The target is phage tail assembly chaperone protein E (also called 41 or 14), possibly a single domain of it.

Target sequence: MAFRLSKTRTFTATVHVGEESFVATFRALPDAQLSEFDAPGAETQKSFLRRVIAGLDGLLDDQDLPLGFSRELLEDLLDYSDLRVAMLGAYHTGFYRAKAGN

Starting minibinder: MEEERRELEEAFEEMRRAAERPPSDSNRPFRQFYRQFESFFEEGDETTREVLRQARESFREVLRAFEEALERA

Structure prediction before any mutation:
Amino acid sequence: MAFRLSKTRTFTATVHVGEESFVATFRALPDAQLSEFDAPGAETQKSFLRRVIAGLDGLLDDQDLPLGFSRELLEDLLDYSDLRVAMLGAYHTGFYRAKAGN
Amino acid sequence: MEEERRELEEAFEEMRRAAERPPSDSNRPFRQFYRQFESFFEEGDETTREVLRQARESFREVLRAFEEALERA
Repeated sequence: MAFRLSKTRTFTATVHVGEESFVATFRALPDAQLSEFDAPGAETQKSFLRRVIAGLDGLLDDQDLPLGFSRELLEDLLDYSDLRVAMLGAYHTGFYRAKAGN
Repeated sequence: MEEERRELEEAFEEMRRAAERPPSDSNRPFRQFYRQFESFFEEGDETTREVLRQARESFREVLRAFEEALERA
């Protein structure tokens, strides 16, 4: 049995956290799905990011070794409100820039 | 801390004005971002200085990208 990840549209964006950064690959959600995430609060932020993040690159551990993308890694990042804010910002910035670049 | 909060409030006010535009496909993701952040900001007494700085930077970047998209529309 295999799970097929349907990727209609994706884009990449740099997530800036202070003086550091990493790159996220996001799925651009169709407008019909955005209403699922209208409620305020951290759980909605996490649910949105779980839905749209398809990849993370450029992350390092405490010993400067690369961390590969996994859902476990994503869950670890989602526990930090500054990282959630940064990833939300990167999604919306990249969405509009992809649209503007067309 | 007071300067950082004031700058965040200015950026937030700019985003509020943009979000008050009539709903459209071009501003729906921006309005979602604003709404989610409005609640987070209102709980901001427990928000660390680092989170406030990150929020201000993210707000300004999103607003700039949104304005660029409007210019191309």

All structures and outcomes here are computed predictions, and none has been confirmed by experiment.

## Round 1

The binder takes Pro29 to His in helix 2 and Ser39 to His in a loop. Neither old residue has dependable contacts, since the starting design cannot be placed reliably on the target.

Predicted binding after these replacements is far stronger, and the variant becomes the running best. His29 hydrogen-bonds to target Asp31, Tyr91 and the Leu29 backbone while nestling among target Leu34, Tyr91, Phe95 and Tyr96. His39 meets only target Pro40. A polar ring plausibly suits the partly aromatic, partly polar pocket at binder position 29, though neither replacement is tested alone.

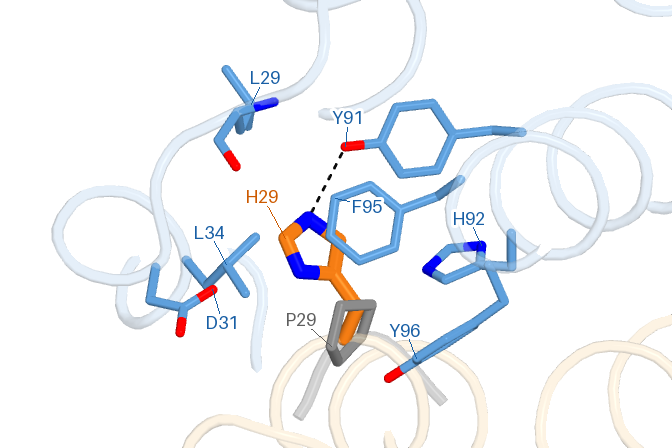
Pro29 to His (old side chain gray, new orange) among target Leu29, Asp31, Leu34, Tyr91, His92, Phe95 and Tyr96 (blue). These views use one predicted model apiece and draw its polar contacts as dashes; some don't hold up in repeat predictions, and the text doesn't count them.

## Round 2

The replacements are Ala11 to Leu, His29 to Ala, Gln32 to Leu and Ala55 to Leu. Binder Ala11 lies off the interface, His29 fills its pocket, and Ala55 grazes target Val85. Binder Gln32 touches target Phe37 and Phe48 and hydrogen-bonds to target His92.

Built into the running best, they loosen predicted binding. The pose shifts, Ala29 keeps only target Phe95, and Leu32 cannot bond to target His92. New contacts, including Leu55 with target Gly89, apparently do not repay the lost hydrogen bonds.

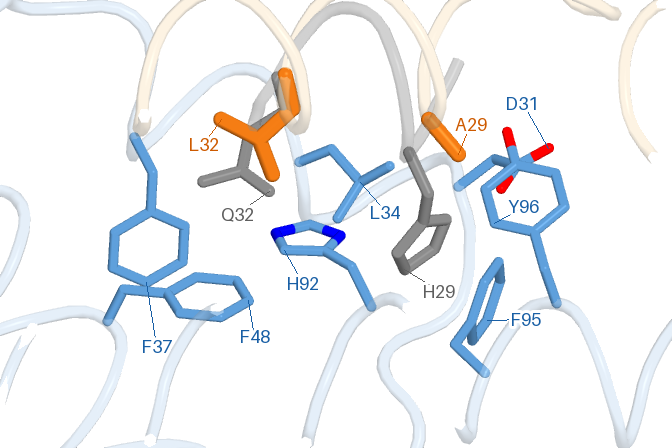
His29 to Ala and Gln32 to Leu, with target Asp31, Leu34, Phe37, Phe48, His92 and Phe95.

## Round 3

Gln32 to Phe changes the partner of target His92, and Glu57 to Arg changes a helix 3 residue with no steady contact.

The prediction places this variant far below the running best. Phe32 lies against target Leu34, Phe37, Phe48 and His92, but without the hydrogen bond, and binder Gln36 loses target Gly41 and Thr44. Arg57 reaches target His16 and Gly18. The bulky ring may unsettle helix 2.

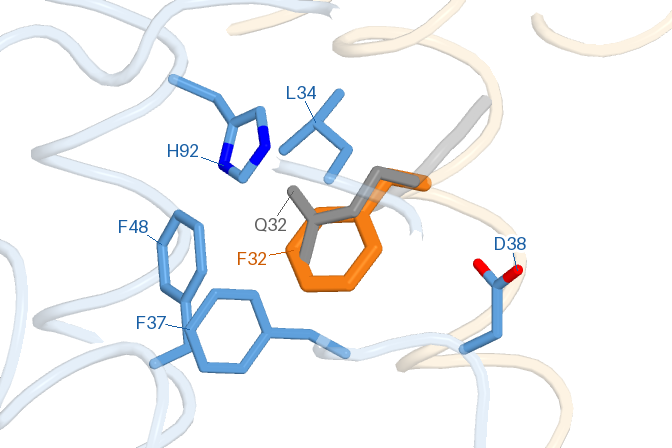
Gln32 to Phe, with target Leu34, Phe37, Phe48 and His92.

## Round 4

The binder takes Phe40 to Tyr and Gln54 to Arg. Phe40, in a loop, brushes target Val85. Gln54, in helix 3, bonds to the backbone of target His16 and Gly18 and touches target Asp82 and Ala86.

The variant is predicted to bind far less strongly than the running best. No reliable pose remains, so contacts cannot explain the loss, although arginine may be too long for this site.

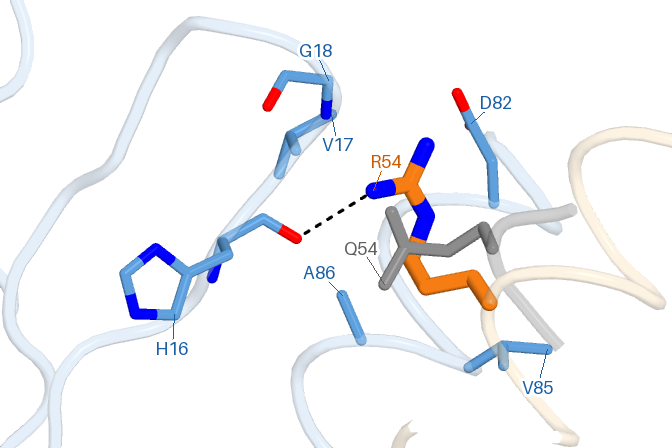
Gln54 to Arg, with target His16, Gly18, Asp82 and Ala86.

## Round 5

Gln32 to Phe returns with Arg49 to Pro and Phe59 to Leu, both at helix 3 positions lacking steady target contact.

In the model, the change seems to hurt. Phe32 again gives up the bond to target His92, and binder His29 loses its bond to the target Leu29 backbone. Proline could also disturb helix 3.

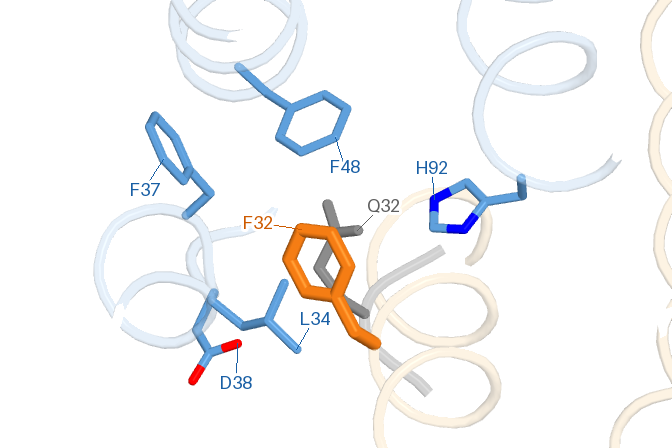
Gln32 to Phe beside target Leu34, Phe37, Phe48 and His92.

## Round 6

Helix 3 takes Gln54 to Ala, Glu57 to Arg and Ala69 to Phe. Gln54 bonds to target His16 and Gly18, Glu57 has no partner, and Ala69 touches target Tyr96.

Together they seem to help predicted binding, and this becomes the running best. Phe69 spans target Tyr96, Lys99 and Ala100. Arg57 rests on target His16 and takes over bonding to the Gly18 backbone, while Ala54 sits against target Asp82 and Val85. Wider coverage along the helix is a likely reason. Arg57's presence here also casts more suspicion on Phe32 in round 3.

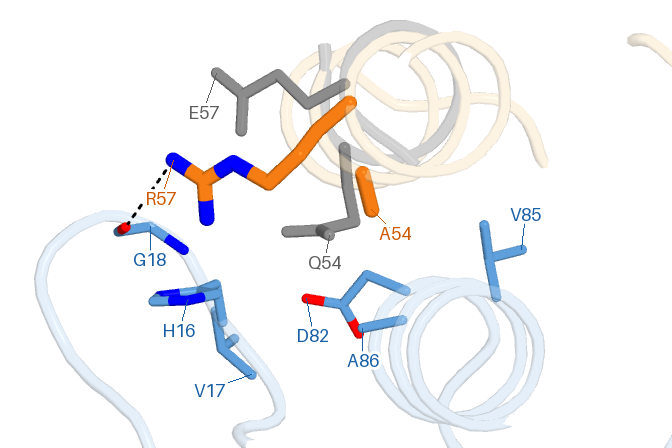
Gln54 to Ala and Glu57 to Arg, with target His16, Gly18, Asp82 and Val85.

## Round 7

The replacements are Ser26 to Ala, Phe37 to Leu, Ala65 to Glu and Phe66 to Tyr. Binder Ser26 has a backbone hydrogen bond with target Tyr96, which Phe66 also touches. Binder Phe37 covers target Val85 and Leu88, and Ala65 meets target Thr93.

Predicted binding afterward is far weaker, with no dependable pose. Shrinking one nonpolar contact and making others polar could be responsible, but no culprit can be singled out.

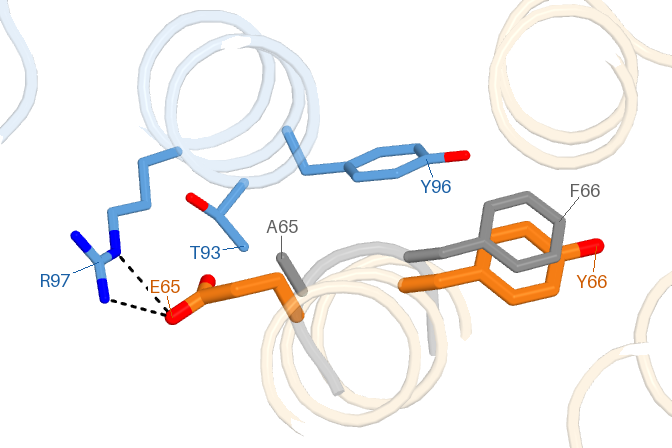
Ala65 to Glu and Phe66 to Tyr, with target Thr93, Tyr96 and Arg97.

## Round 8

The binder takes Arg35 to His, Glu50 to Asn, Phe66 to Val and Phe69 to Val. Arg35 forms a salt bridge with target Asp38, Glu50 touches target Asp82, and both phenylalanines lean on target Tyr96.

Introduced into the running best, these greatly loosen predicted binding, and the pose becomes uncertain. Valines probably cannot cover target Tyr96 as the rings do, and histidine is a poor substitute in a salt bridge.

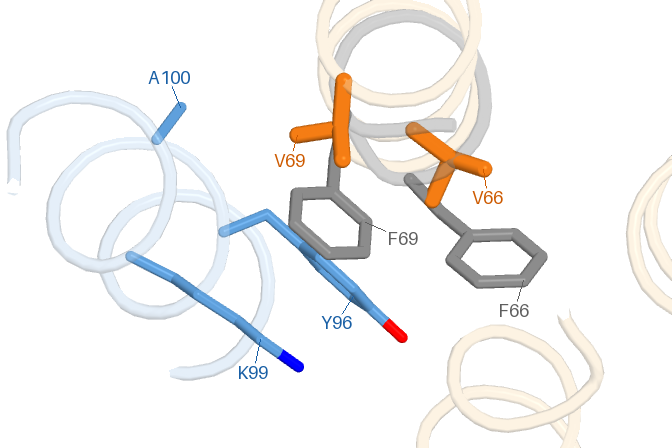
Phe66 to Val and Phe69 to Val, with target Tyr96, Lys99 and Ala100.

## Round 9

Ala55 to Ile enlarges a residue skimming target Val85. Phe69 to Tyr adds a hydroxyl to the ring on target Tyr96, Lys99 and Ala100.

The model ranks this variant below the running best. Tyr69 keeps the same partners and Ile55 presses on target Val85, but binder Glu50 and Val51 lose target Asp82 and Ser81, respectively. Bulk at 55 may lever helix 3 away.

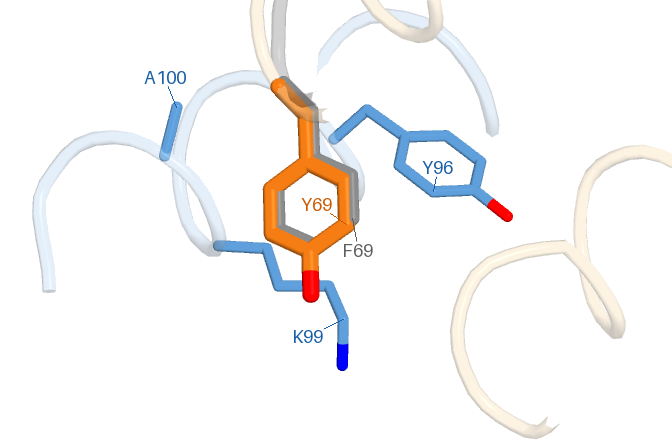
Phe69 to Tyr, with target Tyr96, Lys99 and Ala100.

## Round 10

Ala54 to Gln restores the original residue by target Asp82 and Val85. Glu61 to Asp shortens a side chain salt-bridged to target Arg97.

The variant is expected to bind about as strongly as the running best, which stays. Gln54 regains its bonds to target His16 and Gly18, while Asp61 loses the bridge and only grazes target Thr93. These effects may cancel, or neither may matter much.

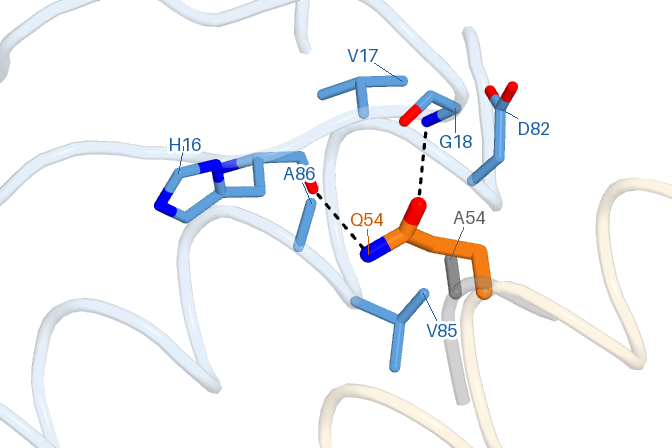
Ala54 to Gln, with target His16, Gly18, Asp82, Val85 and Ala86.

## Round 11

The replacements are Ser26 to Asp, Gln36 to Leu, Phe40 to His and Val51 to Thr. Ser26 has its backbone bond with target Tyr96, and Gln36 touches target Thr44 and Gln45. Phe40 now lacks a steady partner, and Val51 meets target Ser81 and Asp82.

The change seems to help in the model, giving a new running best. Leu36 adds target Leu88 and a backbone bond with target Gly41. Thr51 hydrogen-bonds to target Ser81 and the Asp82 backbone, His40 meets target Ala42, and Asp26 keeps the existing bond. Threonine's hydroxyl plausibly suits its polar neighbors, but credit belongs to the set.

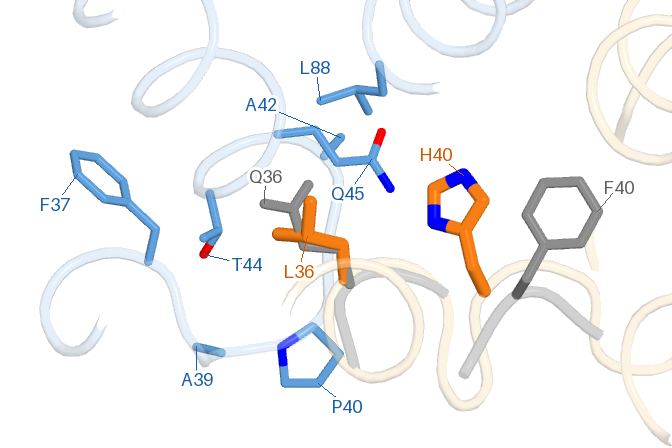
Gln36 to Leu and Phe40 to His, with target Ala42, Thr44, Gln45 and Leu88.

## Round 12

Ser24 to Pro alters a loop residue without steady contact, and Glu50 to Ala trims one touching target Asp82.

The pair seems to hurt predicted binding. Ala50 still touches target Asp82 and Pro24 gains nothing, so contacts do not explain the decline.

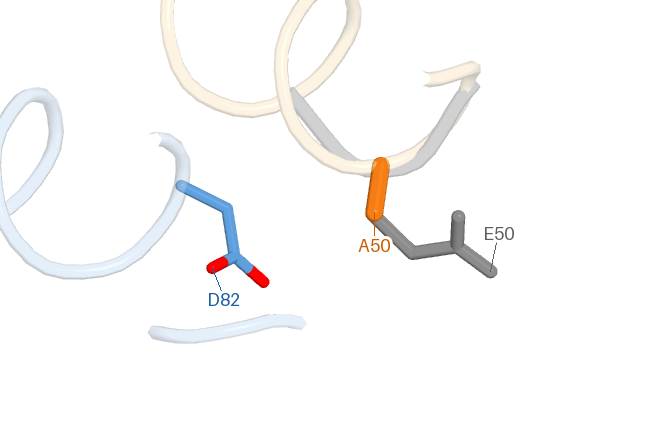
Glu50 to Ala, with target Asp82.

## Round 13

Gln32 to Phe comes with Glu46 to Asn, Thr48 to Ser and Glu71 to Ala. Only Gln32 steadily contacts the target, bonding to its His92 and Phe37 backbone.

Predicted binding after these replacements is weaker. Phe32 forms neither bond, binder His29 loses target Tyr91, and binder Arg28 switches its salt bridge from target Asp38 to Asp31. The recurring losses suggest that position 32 needs its polar group.

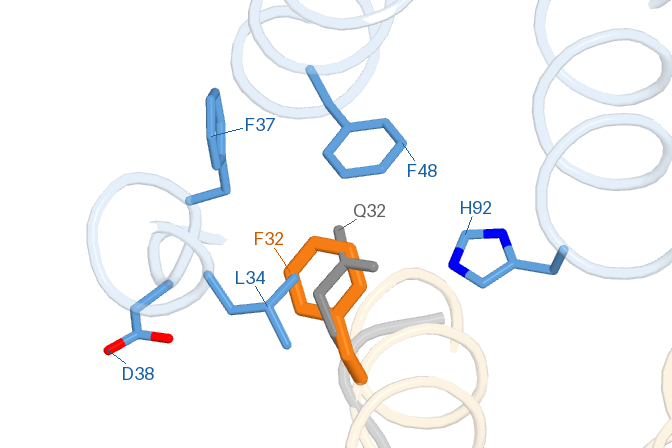
Gln32 to Phe near target Leu34, Phe37, Asp38, Phe48 and His92.

## Round 14

The binder takes Arg35 to Asn and Ala55 to Leu. Arg35 lies against target Asp38, and Ala55 brushes target Val85.

Added to the running best, the pair sharply loosens predicted binding. Asn35 only skims the target's Asp38 loop, binder Arg28 loses its bridge to that aspartate, and Leu55 contacts target Val85. Lost positive charge and crowding are both plausible causes.

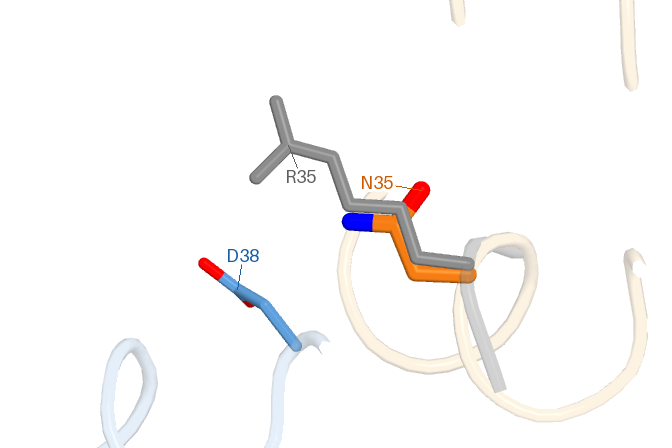
Arg35 to Asn, with target Asp38.

## Round 15

Ala11 to Leu and Phe12 to Leu change helix 1, off the interface. Glu61 to Asp changes a residue now just grazing target Thr93.

The computed result falls below the running best. Asp61 settles on target Thr93, but binder Arg28 and His40 lose target Asp38 and Ala42. Since Asp61 appears in the neutral round 10, helix 1 may be acting indirectly through the binder's fold.

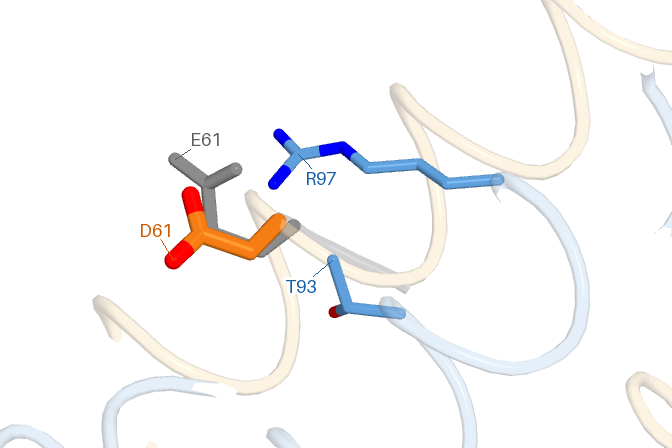
Glu61 to Asp, with target Thr93 and Arg97.

## Round 16

Arg57 to Ala and Phe69 to Met replace the residues resting on target His16 and on target Tyr96, Lys99 and Ala100, respectively.

The variant is predicted to bind far less strongly than the running best. Ala57 reaches nothing, and Met69 retains only target Tyr96. Giving up the reach gained in round 6 probably explains the drop.

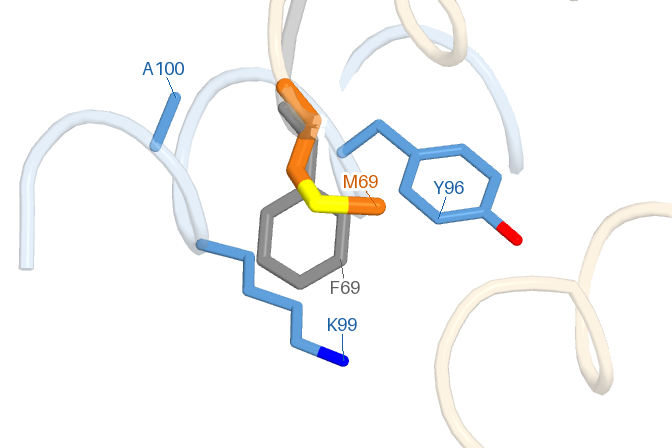
Phe69 to Met, with target Tyr96, Lys99 and Ala100.

## Round 17

The binder takes Leu36 to Thr and His40 to Met. Leu36 touches target Thr44, Gln45 and Leu88, and His40 touches target Ala42.

The change seems to do little to predicted binding, and the running best stands. Thr36 loses the side-chain packing but keeps the backbone bonds with target Gly41 and Gln45, while Met40 brushes target Gln45, Arg84 and Val85. The backbone may matter more than the side chain at 36.

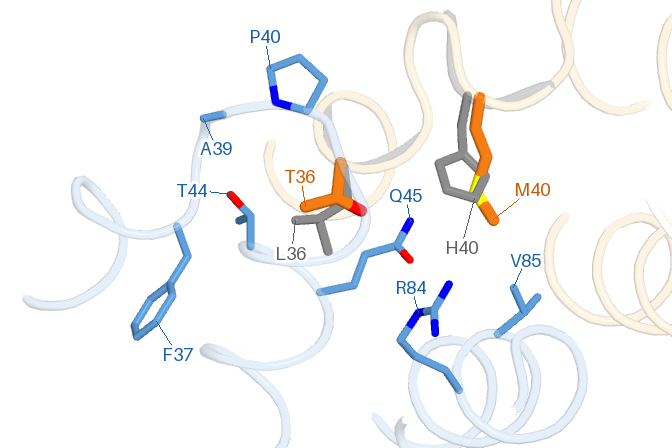
Leu36 to Thr and His40 to Met, with target Thr44, Gln45, Arg84 and Val85.

## What the predictions favor

The overall best comes from round 11 and carries the replacements of rounds 1, 6 and 11. It has a confident modelled interface and far stronger predicted binding than the start.

Final sequence: MEEERRELEEAFEEMRRAAERPPSDDNRHFRQFYRLFEHHFEEGDETTRETLRAARRSFREVLRAFEEFLERA

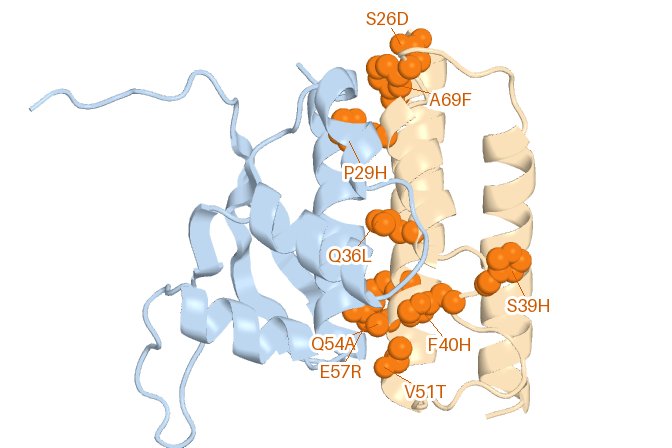
The final complex, with the target pale blue, the binder pale orange and side chains that differ from the start as orange spheres.

Every round combines replacements, so individual preferences are inferences. On binder helix 2, the predictions favor histidine at 29 for the pocket by target Asp31 and Tyr91, and hydrogen-bonding glutamine at 32 for target His92. Phenylalanines at 33 and 37 cover the surface around target Leu88, and arginines at 28 and 35 face target Asp38.

On binder helix 3, they favor a small polar residue at 51 for target Ser81, alanine at 55, long-reaching arginine at 57 for target His16, and phenylalanines at 66 and 69 around target Tyr96. Binder positions 36, 40, 54 and 61 appear to tolerate some variation.

The predictions disfavor nonpolar residues at binder position 32, bulk at 55, loss of the charge at 35, and smaller side chains in place of the interface rings. Extra nonpolar contact is not enough here: the favored designs combine it with hydrogen bonds to the target's polar groups.